User: A tryptophan sits on a strand of my target, imidazole glycerol phosphate synthase subunit HisH, in a site that also holds a methionine, a tyrosine and several basic residues. What suits a minibinder there?

Target: MTRIALLDYGMGNLHSAAKALEYVGATVDVTNDPKLIAQADKIVFPGVGAMRDCMQGMHAAGIDDVVKNAAFNKPVLAICVGMQALMQTSEENGGVDALGIFEGVVKHFPEMDGLKVPHMGWNQVQQSDPNHPMWKNIDQDTRFYFVHSYYVEPKDSHIIAATCDYGVNFCTALHKDNLFATQFHPEKSHTAGLQLLKNFVEWNI

Starting binder: SQLARMSPDEQIDALDELFQKLLDIANASPNYEDVDRDAVIDAFREVGLNDEDDIEEVFEEYYDDFIAAAQ

The two are predicted to dock like this:
């Protein structure tokens, strides 16, 4: 049975994510303990709320370097602000330095006539590589749950795993080696979200 | 519950419509404390979520997201 460390730094939908992961067949440790993280087969890196608070929480929990190292040596799923934290910087809060795992920035949505910010609700996701294991049994244009005012703009387009249309066409997922990240919340997206989480649990890399 | 009896697409349609209504209600108020609770209850009923347990479950699951969106 796959053992997952769900990173706890005081931010994220920890209860919903843990229940969803257990439902699809994982054993979940909700933790910031480096020993449990090192023993885990895979990592889920969540985040909600303000980027500054998330970065401060990671620093206070002492997991900045743990996340950076895990991104290169075991499967990682980053969710929402966890995805945004992979970039170099965010415009949020007047500017926040993030983990800098990938080159790129996090930007606020522009003013968009007829569209509200935050982007909240279900919206269609266009997969860049439908053959990636994380998309198994997930059709193109499947709806996932979004709640965000900022979106990632990576420098390298090859790491874009999916896009979404909301006034702009924006990056809603990243993929690179053992790392997958989503702006949307699979733990709150019903059947399609559970399928993505099952694909993560079963991801053999 | 009413949610549990809906197909996956019906659940998403109902929840998405609900959230657009809730955002409209929140944007009409300067603070979340001033949100019209009767309007919120009516929004749930308009999308077919009349069961108090379903209303409470949806609210508990998405309340923090809604509050963050309204700020």
């Amino acid at each position: 049975m796959t053992r997952i460390a769900l990173l706890d730094y005081g931010m994220g939908n920890l209860h919903s994510a843990a229940k969803a992961l257990e439902y699809v067949g994982a054993t979940v440790d909700v933790t910031n303990d480096p020993k449990l993280i090192a023993q885990a087969d895979k990592i889920v890196f969540p985040g909600v709320g303000a980027m500054r608070d998330c970065m401060q929480g990671m620093h206070a929990a002492g997991i900045d370097d743990v996340v950076k190292n895990a991104a290169f040596n075991k499967p990682v799923l980053a969710i929402c602000v966890g995805m945004q934290a992979l970039m170099q910087t965010s415009e949020e809060n007047g500017g926040v330095d993030a983990l800098g795992i990938f080159e790129g920035v996090v930007k606020h949505f522009p003013e968009m006539d007829g569209l509200k910010v935050p982007h909240m609700g279900w919206n269609q996701v266009q997969q860049s590589d439908p053959n990636h294991p994380m998309w198994k049994n997930i059709d193109q244009d499947t709806r996932f749950y979004f709640v965000h005012s900022y979106y990632v703009e990576p420098k390298d387009s090859h790491i874009i795993a999916a896009t979404c249309d909301y006034g702009v066409n924006f990056c809603t997922a990243l993929h690179k080696d053992n790392l997958f990240a989503t702006q949307f919340h699979p733990e709150k997206s019903h059947t399609a979200g559970l399928q993505l989480l099952k694909n993560f649990v079963e991801w053999n890399i | 519950s009413q949610l549990a009896r809906m197909s996956p697409d019906e659940q998403i349609d109902a929840l998405d419509e609900l959230f657009q209504k809730l955002l409209d209600i929140a944007n009409a108020s300067p603070n979340y404390e001033d949100v019209d609770r009767d309007a919120v209850i009516d929004a749930f009923r308009e999308v077919g979520l009349n069961d108090e347990d379903d209303i409470e479950e949806v609210f508990e699951e998405y309340y923090d997201d809604f509050i963050a969106a309204a700020q």

Reply: Every structure here is a computed model of the two proteins together, and every outcome is a prediction, with nothing measured. The binder meets the site with its first and third helices. All mutations are in the binder, and each design is compared with the current lead, initially the starting sequence.

User: What does Leu15→Trp do in the first helix?

Reply: Leu15 rests against the target's Trp122 and His190. Predicted affinity is lower with tryptophan, so leucine stays. The model cannot place this design reliably, which leaves crowding by the larger ring as only a guess.

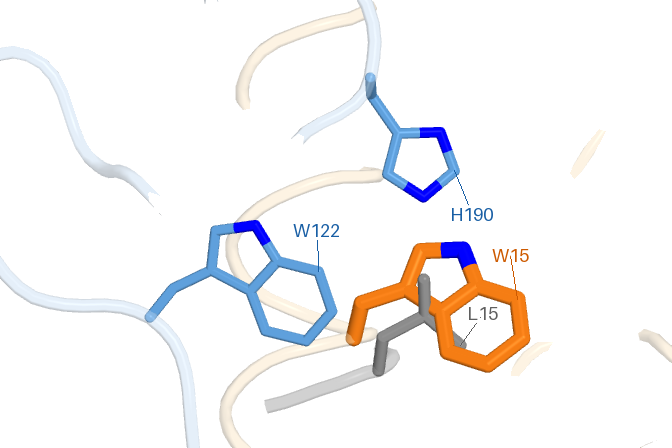
Leu15→Trp is laid onto the starting pose, with the old side chain gray, the new one orange and the target's Trp122 and His190 blue. These views use one predicted model apiece and draw its polar contacts as dashes; the text counts only contacts that most of the models share.

User: How about Asp16→Leu + Asp24→Tyr, in the same helix?

Reply: Asp16 touches the target's Trp122 and hydrogen-bonds to its backbone, while Asp24 forms a salt bridge with the target's Lys116. The pair is predicted to be severely damaging, and no dependable binding arrangement emerges. Neither new side chain can reproduce its predecessor's polar interaction, but their effects cannot be separated.

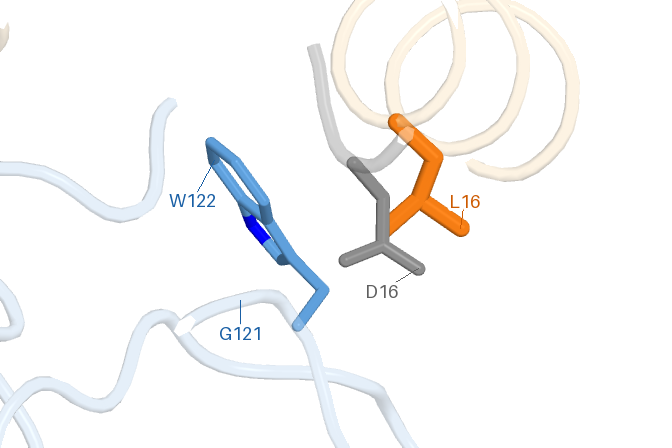
Asp16→Leu appears beside the target's Gly121 and Trp122.

User: And Phe66→Val, in the third helix?

Reply: Phe66 only grazes the target's Met120. Valine is predicted to be tolerated, though it is not kept. It grazes the same residue, suggesting that the ring contributes little in this design.

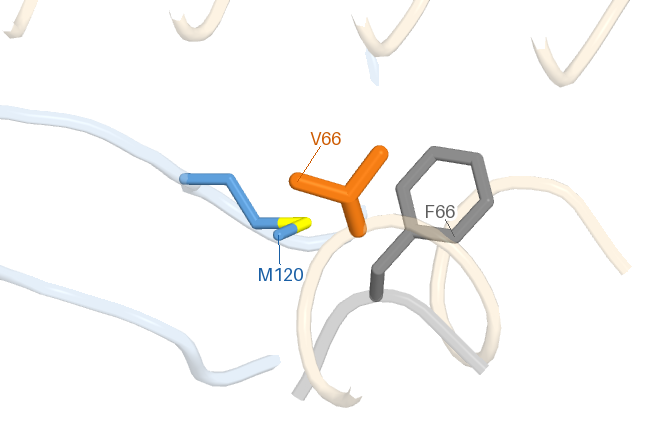
Phe66→Val is shown with the target's Met120.

User: What happens with Pro8→Glu?

Reply: Pro8, early in the first helix, just brushes the target's Thr191. Predicted affinity is higher, and this becomes the current lead. Glu8 lies against the target's His190 and Thr191, hydrogen-bonding to the threonine's side chain and backbone. Those bonds, which a proline ring cannot offer, probably outweigh the ones lost by the binder's Gln11 and Glu61.

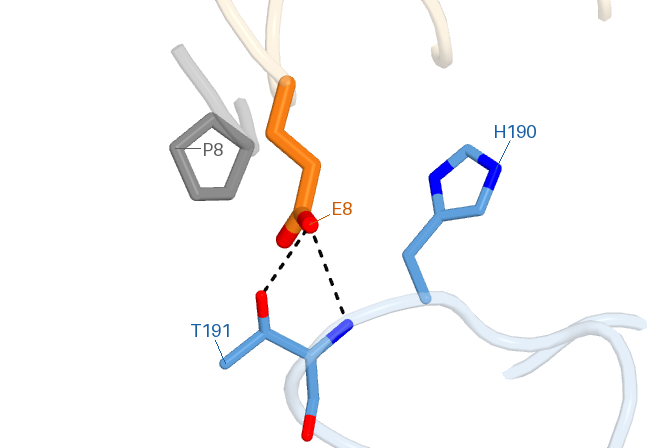
Pro8→Glu is drawn with the target's His190 and Thr191.

User: What about Phe19→Ile?

Reply: Phe19, in the first helix, nestles among the target's Met120, Trp122 and Tyr145. Predicted affinity is about the same, and phenylalanine stays. Isoleucine contacts the target's Met120 and Gly121, so a branched hydrophobic group can apparently stand in for the ring.

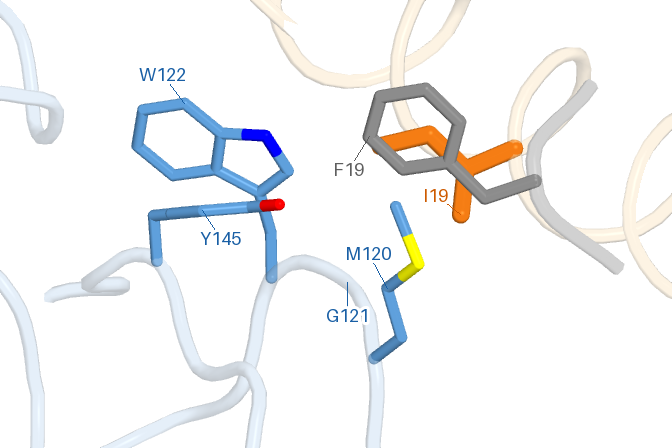
The target's Met120, Gly121, Trp122 and Tyr145 accompany Phe19→Ile.

User: How does Asp16→Pro fare?

Reply: In the current lead, Asp16 still bonds to the backbone of the target's Trp122. Predicted affinity is far lower with proline. It makes no lasting target contact, and the binder's Gln20 loses its hydrogen bonds too. Lacking a backbone amide hydrogen, proline may also distort the helix.

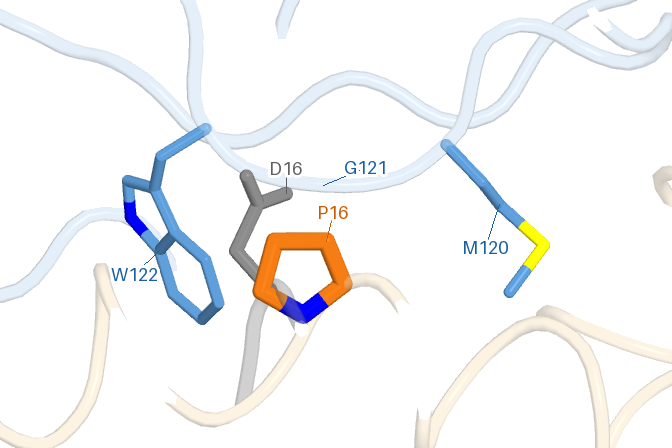
Asp16→Pro is shown near the target's Met120, Gly121 and Trp122.

User: And Ile12→Lys + Tyr62→Gln?

Reply: Ile12 in the first helix leans on the target's Trp122 and Arg143, and Tyr62 in the third on its Trp122 and Tyr145. Together the mutations are predicted to be damaging. Lys12 keeps the same neighbours, while Gln62 trades aromatic packing for a hydrogen bond to Tyr145. The cost could come from that trade or from placing a positive charge beside Arg143.

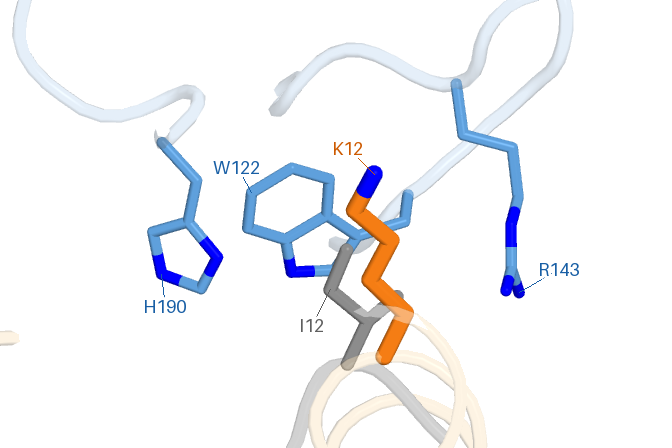
Ile12→Lys appears with the target's Trp122, Arg143 and His190.

User: What does Asp65→Glu change?

Reply: From the third helix, Asp65 touches the target's Tyr145 and Val147, hydrogen-bonds to that tyrosine and pairs with the target's Lys188. The longer acid is predicted to be tolerated, without displacing the lead. It keeps Val147 and Lys188 but bonds to the target's His185 in place of Tyr145. The retained charge probably matters more than length.

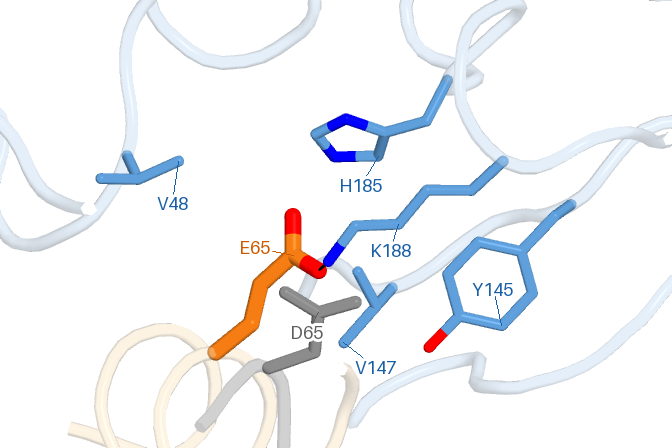
Asp65→Glu is drawn among the target's Tyr145, Val147, His185 and Lys188.

User: What about Asp9→Trp?

Reply: Asp9, in the first helix, forms a salt bridge with the target's Arg143. Predicted affinity hardly moves, so aspartate remains. Tryptophan lies against the arginine, and that packing may compensate for the lost charge pair.

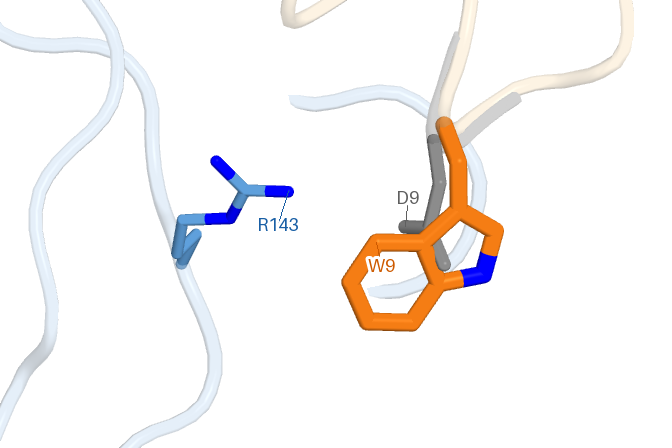
Asp9→Trp is shown beside the target's Arg143.

User: And Gln20→Asn?

Reply: Gln20 reaches from the first helix to hydrogen-bond with the target's Lys116 and the backbone of its Met120. The mutation is predicted to be neutral and is not carried forward. The shorter amide bonds only to Lys116, which suggests that the Met120 bond is dispensable.

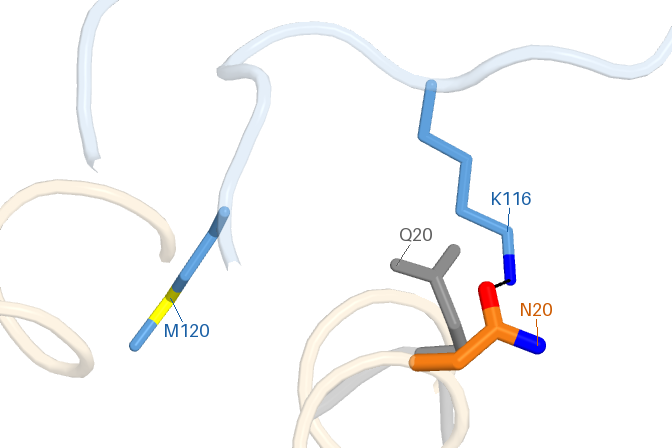
The target's Lys116 and Met120 are drawn with Gln20→Asn.

User: How does Asp16→Asn + Ala70→Val do?

Reply: Asp16 has its bond to the target's Trp122 backbone, while Ala70, near the end of the third helix, has no stable contact. This pair is predicted to be advantageous, and both join Glu8 in the current lead. Asn16 preserves the bond and fits against the target's Gly121 and Trp122, while Val70 skims its Pro118. Closer packing may explain the gain, but neither mutation can be credited alone.

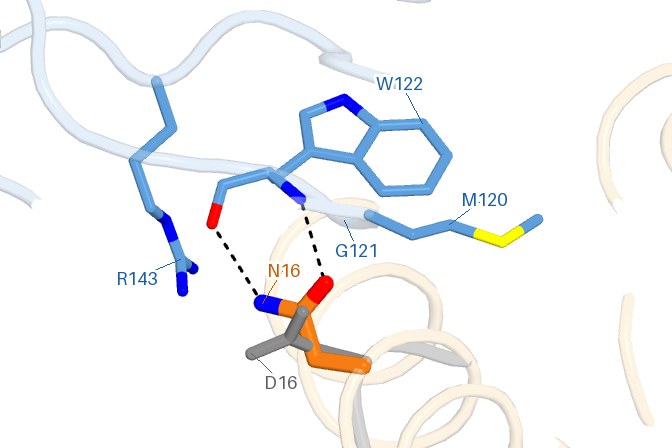
Asp16→Asn appears with the target's Met120, Gly121, Trp122 and Arg143.

User: What comes of Ile12→Asn + Gln20→Glu?

Reply: Ile12 sits against the target's Trp122 and Arg143, and Gln20 bonds to its Lys116. Predicted affinity is essentially unchanged, and the lead stands. Asn12 still touches Trp122 and bonds to the target's His190, while Glu20 forms a salt bridge with Lys116. These polar interactions may offset the reduced hydrophobic packing.

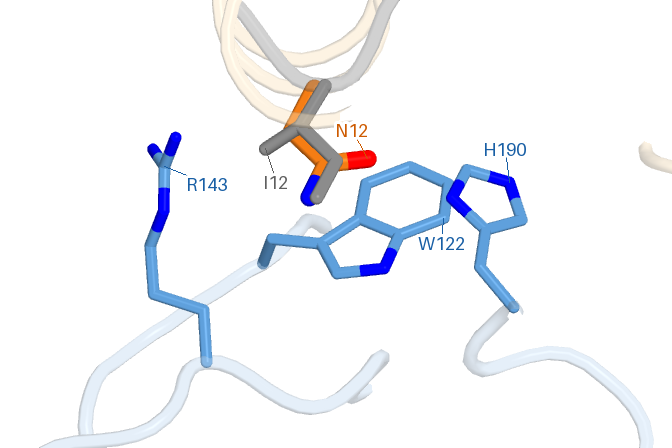
Ile12→Asn is shown with the target's Trp122, Arg143 and His190.

User: And Asn16→Tyr?

Reply: Asn16 is tucked against the target's Gly121 and Trp122, bonding to the latter's backbone. Tyrosine is predicted to be highly damaging. It loses that bond and makes only glancing contact with the strand. A spot so close to the target's backbone seems to need a compact polar side chain.

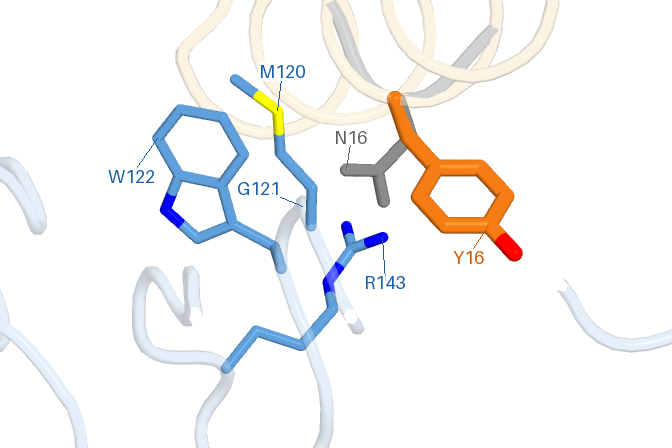
Asn16→Tyr is drawn near the target's Met120, Gly121, Trp122 and Arg143.

User: What about Leu23→Ile?

Reply: Leu23, in the first helix, rests on the target's loop residues Lys116 and Pro118. The swap is predicted to be tolerated, and leucine stays. Isoleucine touches the same residues, as might be expected of a hydrophobic group of equal size.

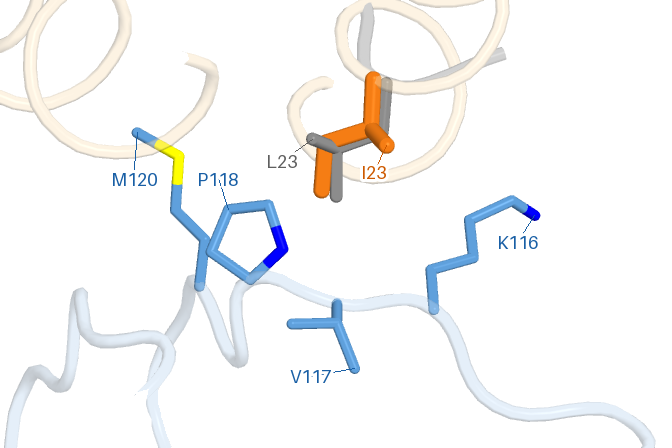
Leu23→Ile appears with the target's Lys116, Val117, Pro118 and Met120.

User: How about Glu8→Arg + Phe19→Met?

Reply: Glu8 engages the target's His190 and Thr191, and Phe19 now touches its Met120, Gly121 and Tyr145. This design has lower predicted affinity. Arg8 holds no persistent contact, and Met19 keeps only Met120. The lost threonine bonds, the thinner packing or both could be responsible.

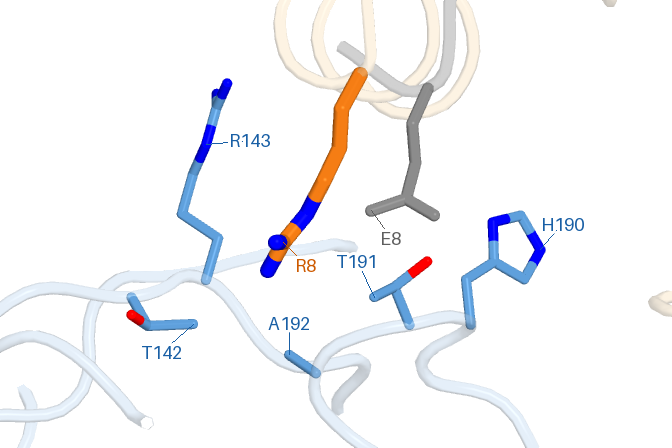
Glu8→Arg is shown with target residues including Arg143, His190 and Thr191.

User: What does Ala26→Leu do?

Reply: Ala26, in the first helix, has no regular contact with the target. Leucine is predicted to be advantageous and enters the current lead. It has no regular contact either, so direct interactions do not explain the result. Elsewhere, the binder's Leu23 and Asp65 gain packing against the target's Met120 and Tyr145, respectively, and the binder's Glu61 gains a salt bridge to the target's Lys188. The helices may settle differently.

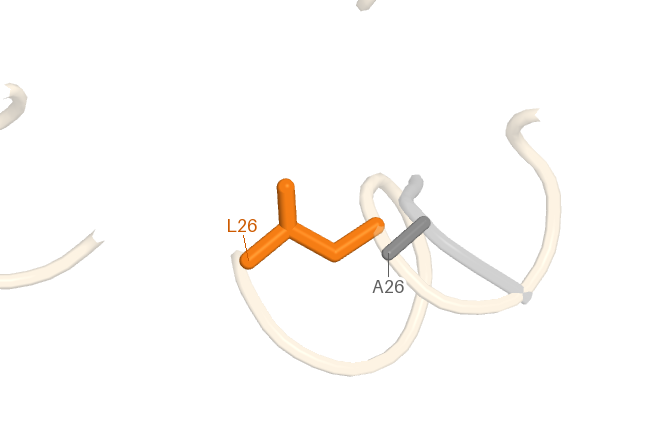
Ala26→Leu is shown with no target residue close enough to draw.

User: And Phe19→Tyr + Ala69→Arg?

Reply: Phe19 contacts the target's Met120, Gly121 and Tyr145. Ala69, in the third helix, fits against the target's Pro118, Val147 and His148, and its backbone bonds to the target's Ser149. Predicted affinity is lower for the pair. Tyr19 retains only Tyr145, while Arg69 loses Pro118 and adds a bond to the backbone of the target's Gly49. Reduced hydrophobic packing is a plausible cause, through either mutation.

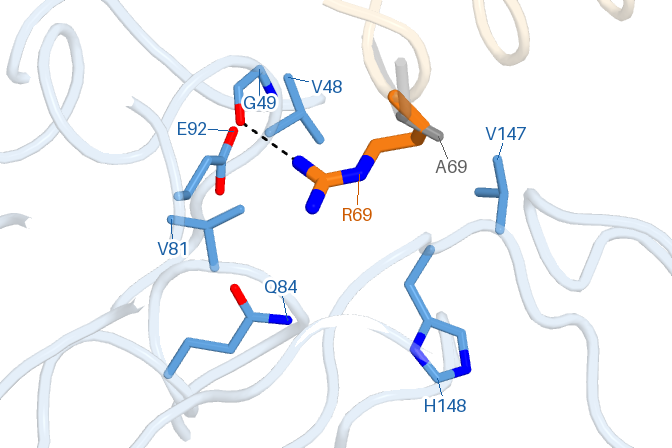
Ala69→Arg appears among target residues including Gly49, Val147 and His148.

User: Which design ranks highest overall?

Reply: The one carrying Pro8→Glu + Asp16→Asn + Ala26→Leu + Ala70→Val. Its predicted affinity is far higher than the starting binder's, and its interface is modelled with confidence.

Final binder: SQLARMSEDEQIDALNELFQKLLDILNASPNYEDVDRDAVIDAFREVGLNDEDDIEEVFEEYYDDFIAAVQ

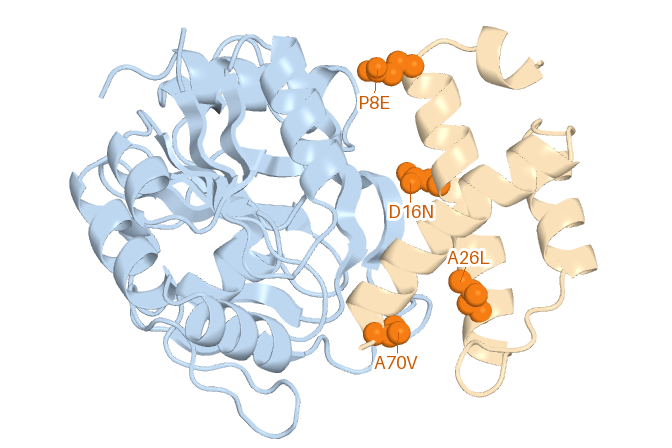
The whole final complex shows the target in pale blue, the binder in pale orange and the side chains that differ from the start as orange spheres.

User: What does this target want from a binder?

Reply: The predictions favor a small polar residue, asparagine or aspartate, at binder position 16 to bond with the target's Trp122 backbone, and glutamate at position 8 to bond with its Thr191. They also favor hydrophobic packing from binder positions 19, 23 and 69 across the target's Pro118, Met120, Tyr145 and Val147, with isoleucine acceptable at 19 or 23. Leucine at 26 appears to help indirectly.

Acids complement the target's basic residues: binder positions 9 and 13 face Arg143, 24 faces Lys116, and 61 and 65 face Lys188. There is some latitude, since tryptophan at 9 and glutamate at 65 are predicted to be tolerated.

The predictions argue most strongly against proline or tyrosine at binder position 16, and against leucine there combined with tyrosine at 24. They also disfavor tryptophan at 15. Positive charges at 8, 12 and 69 deserve caution, though each is seen only alongside another mutation.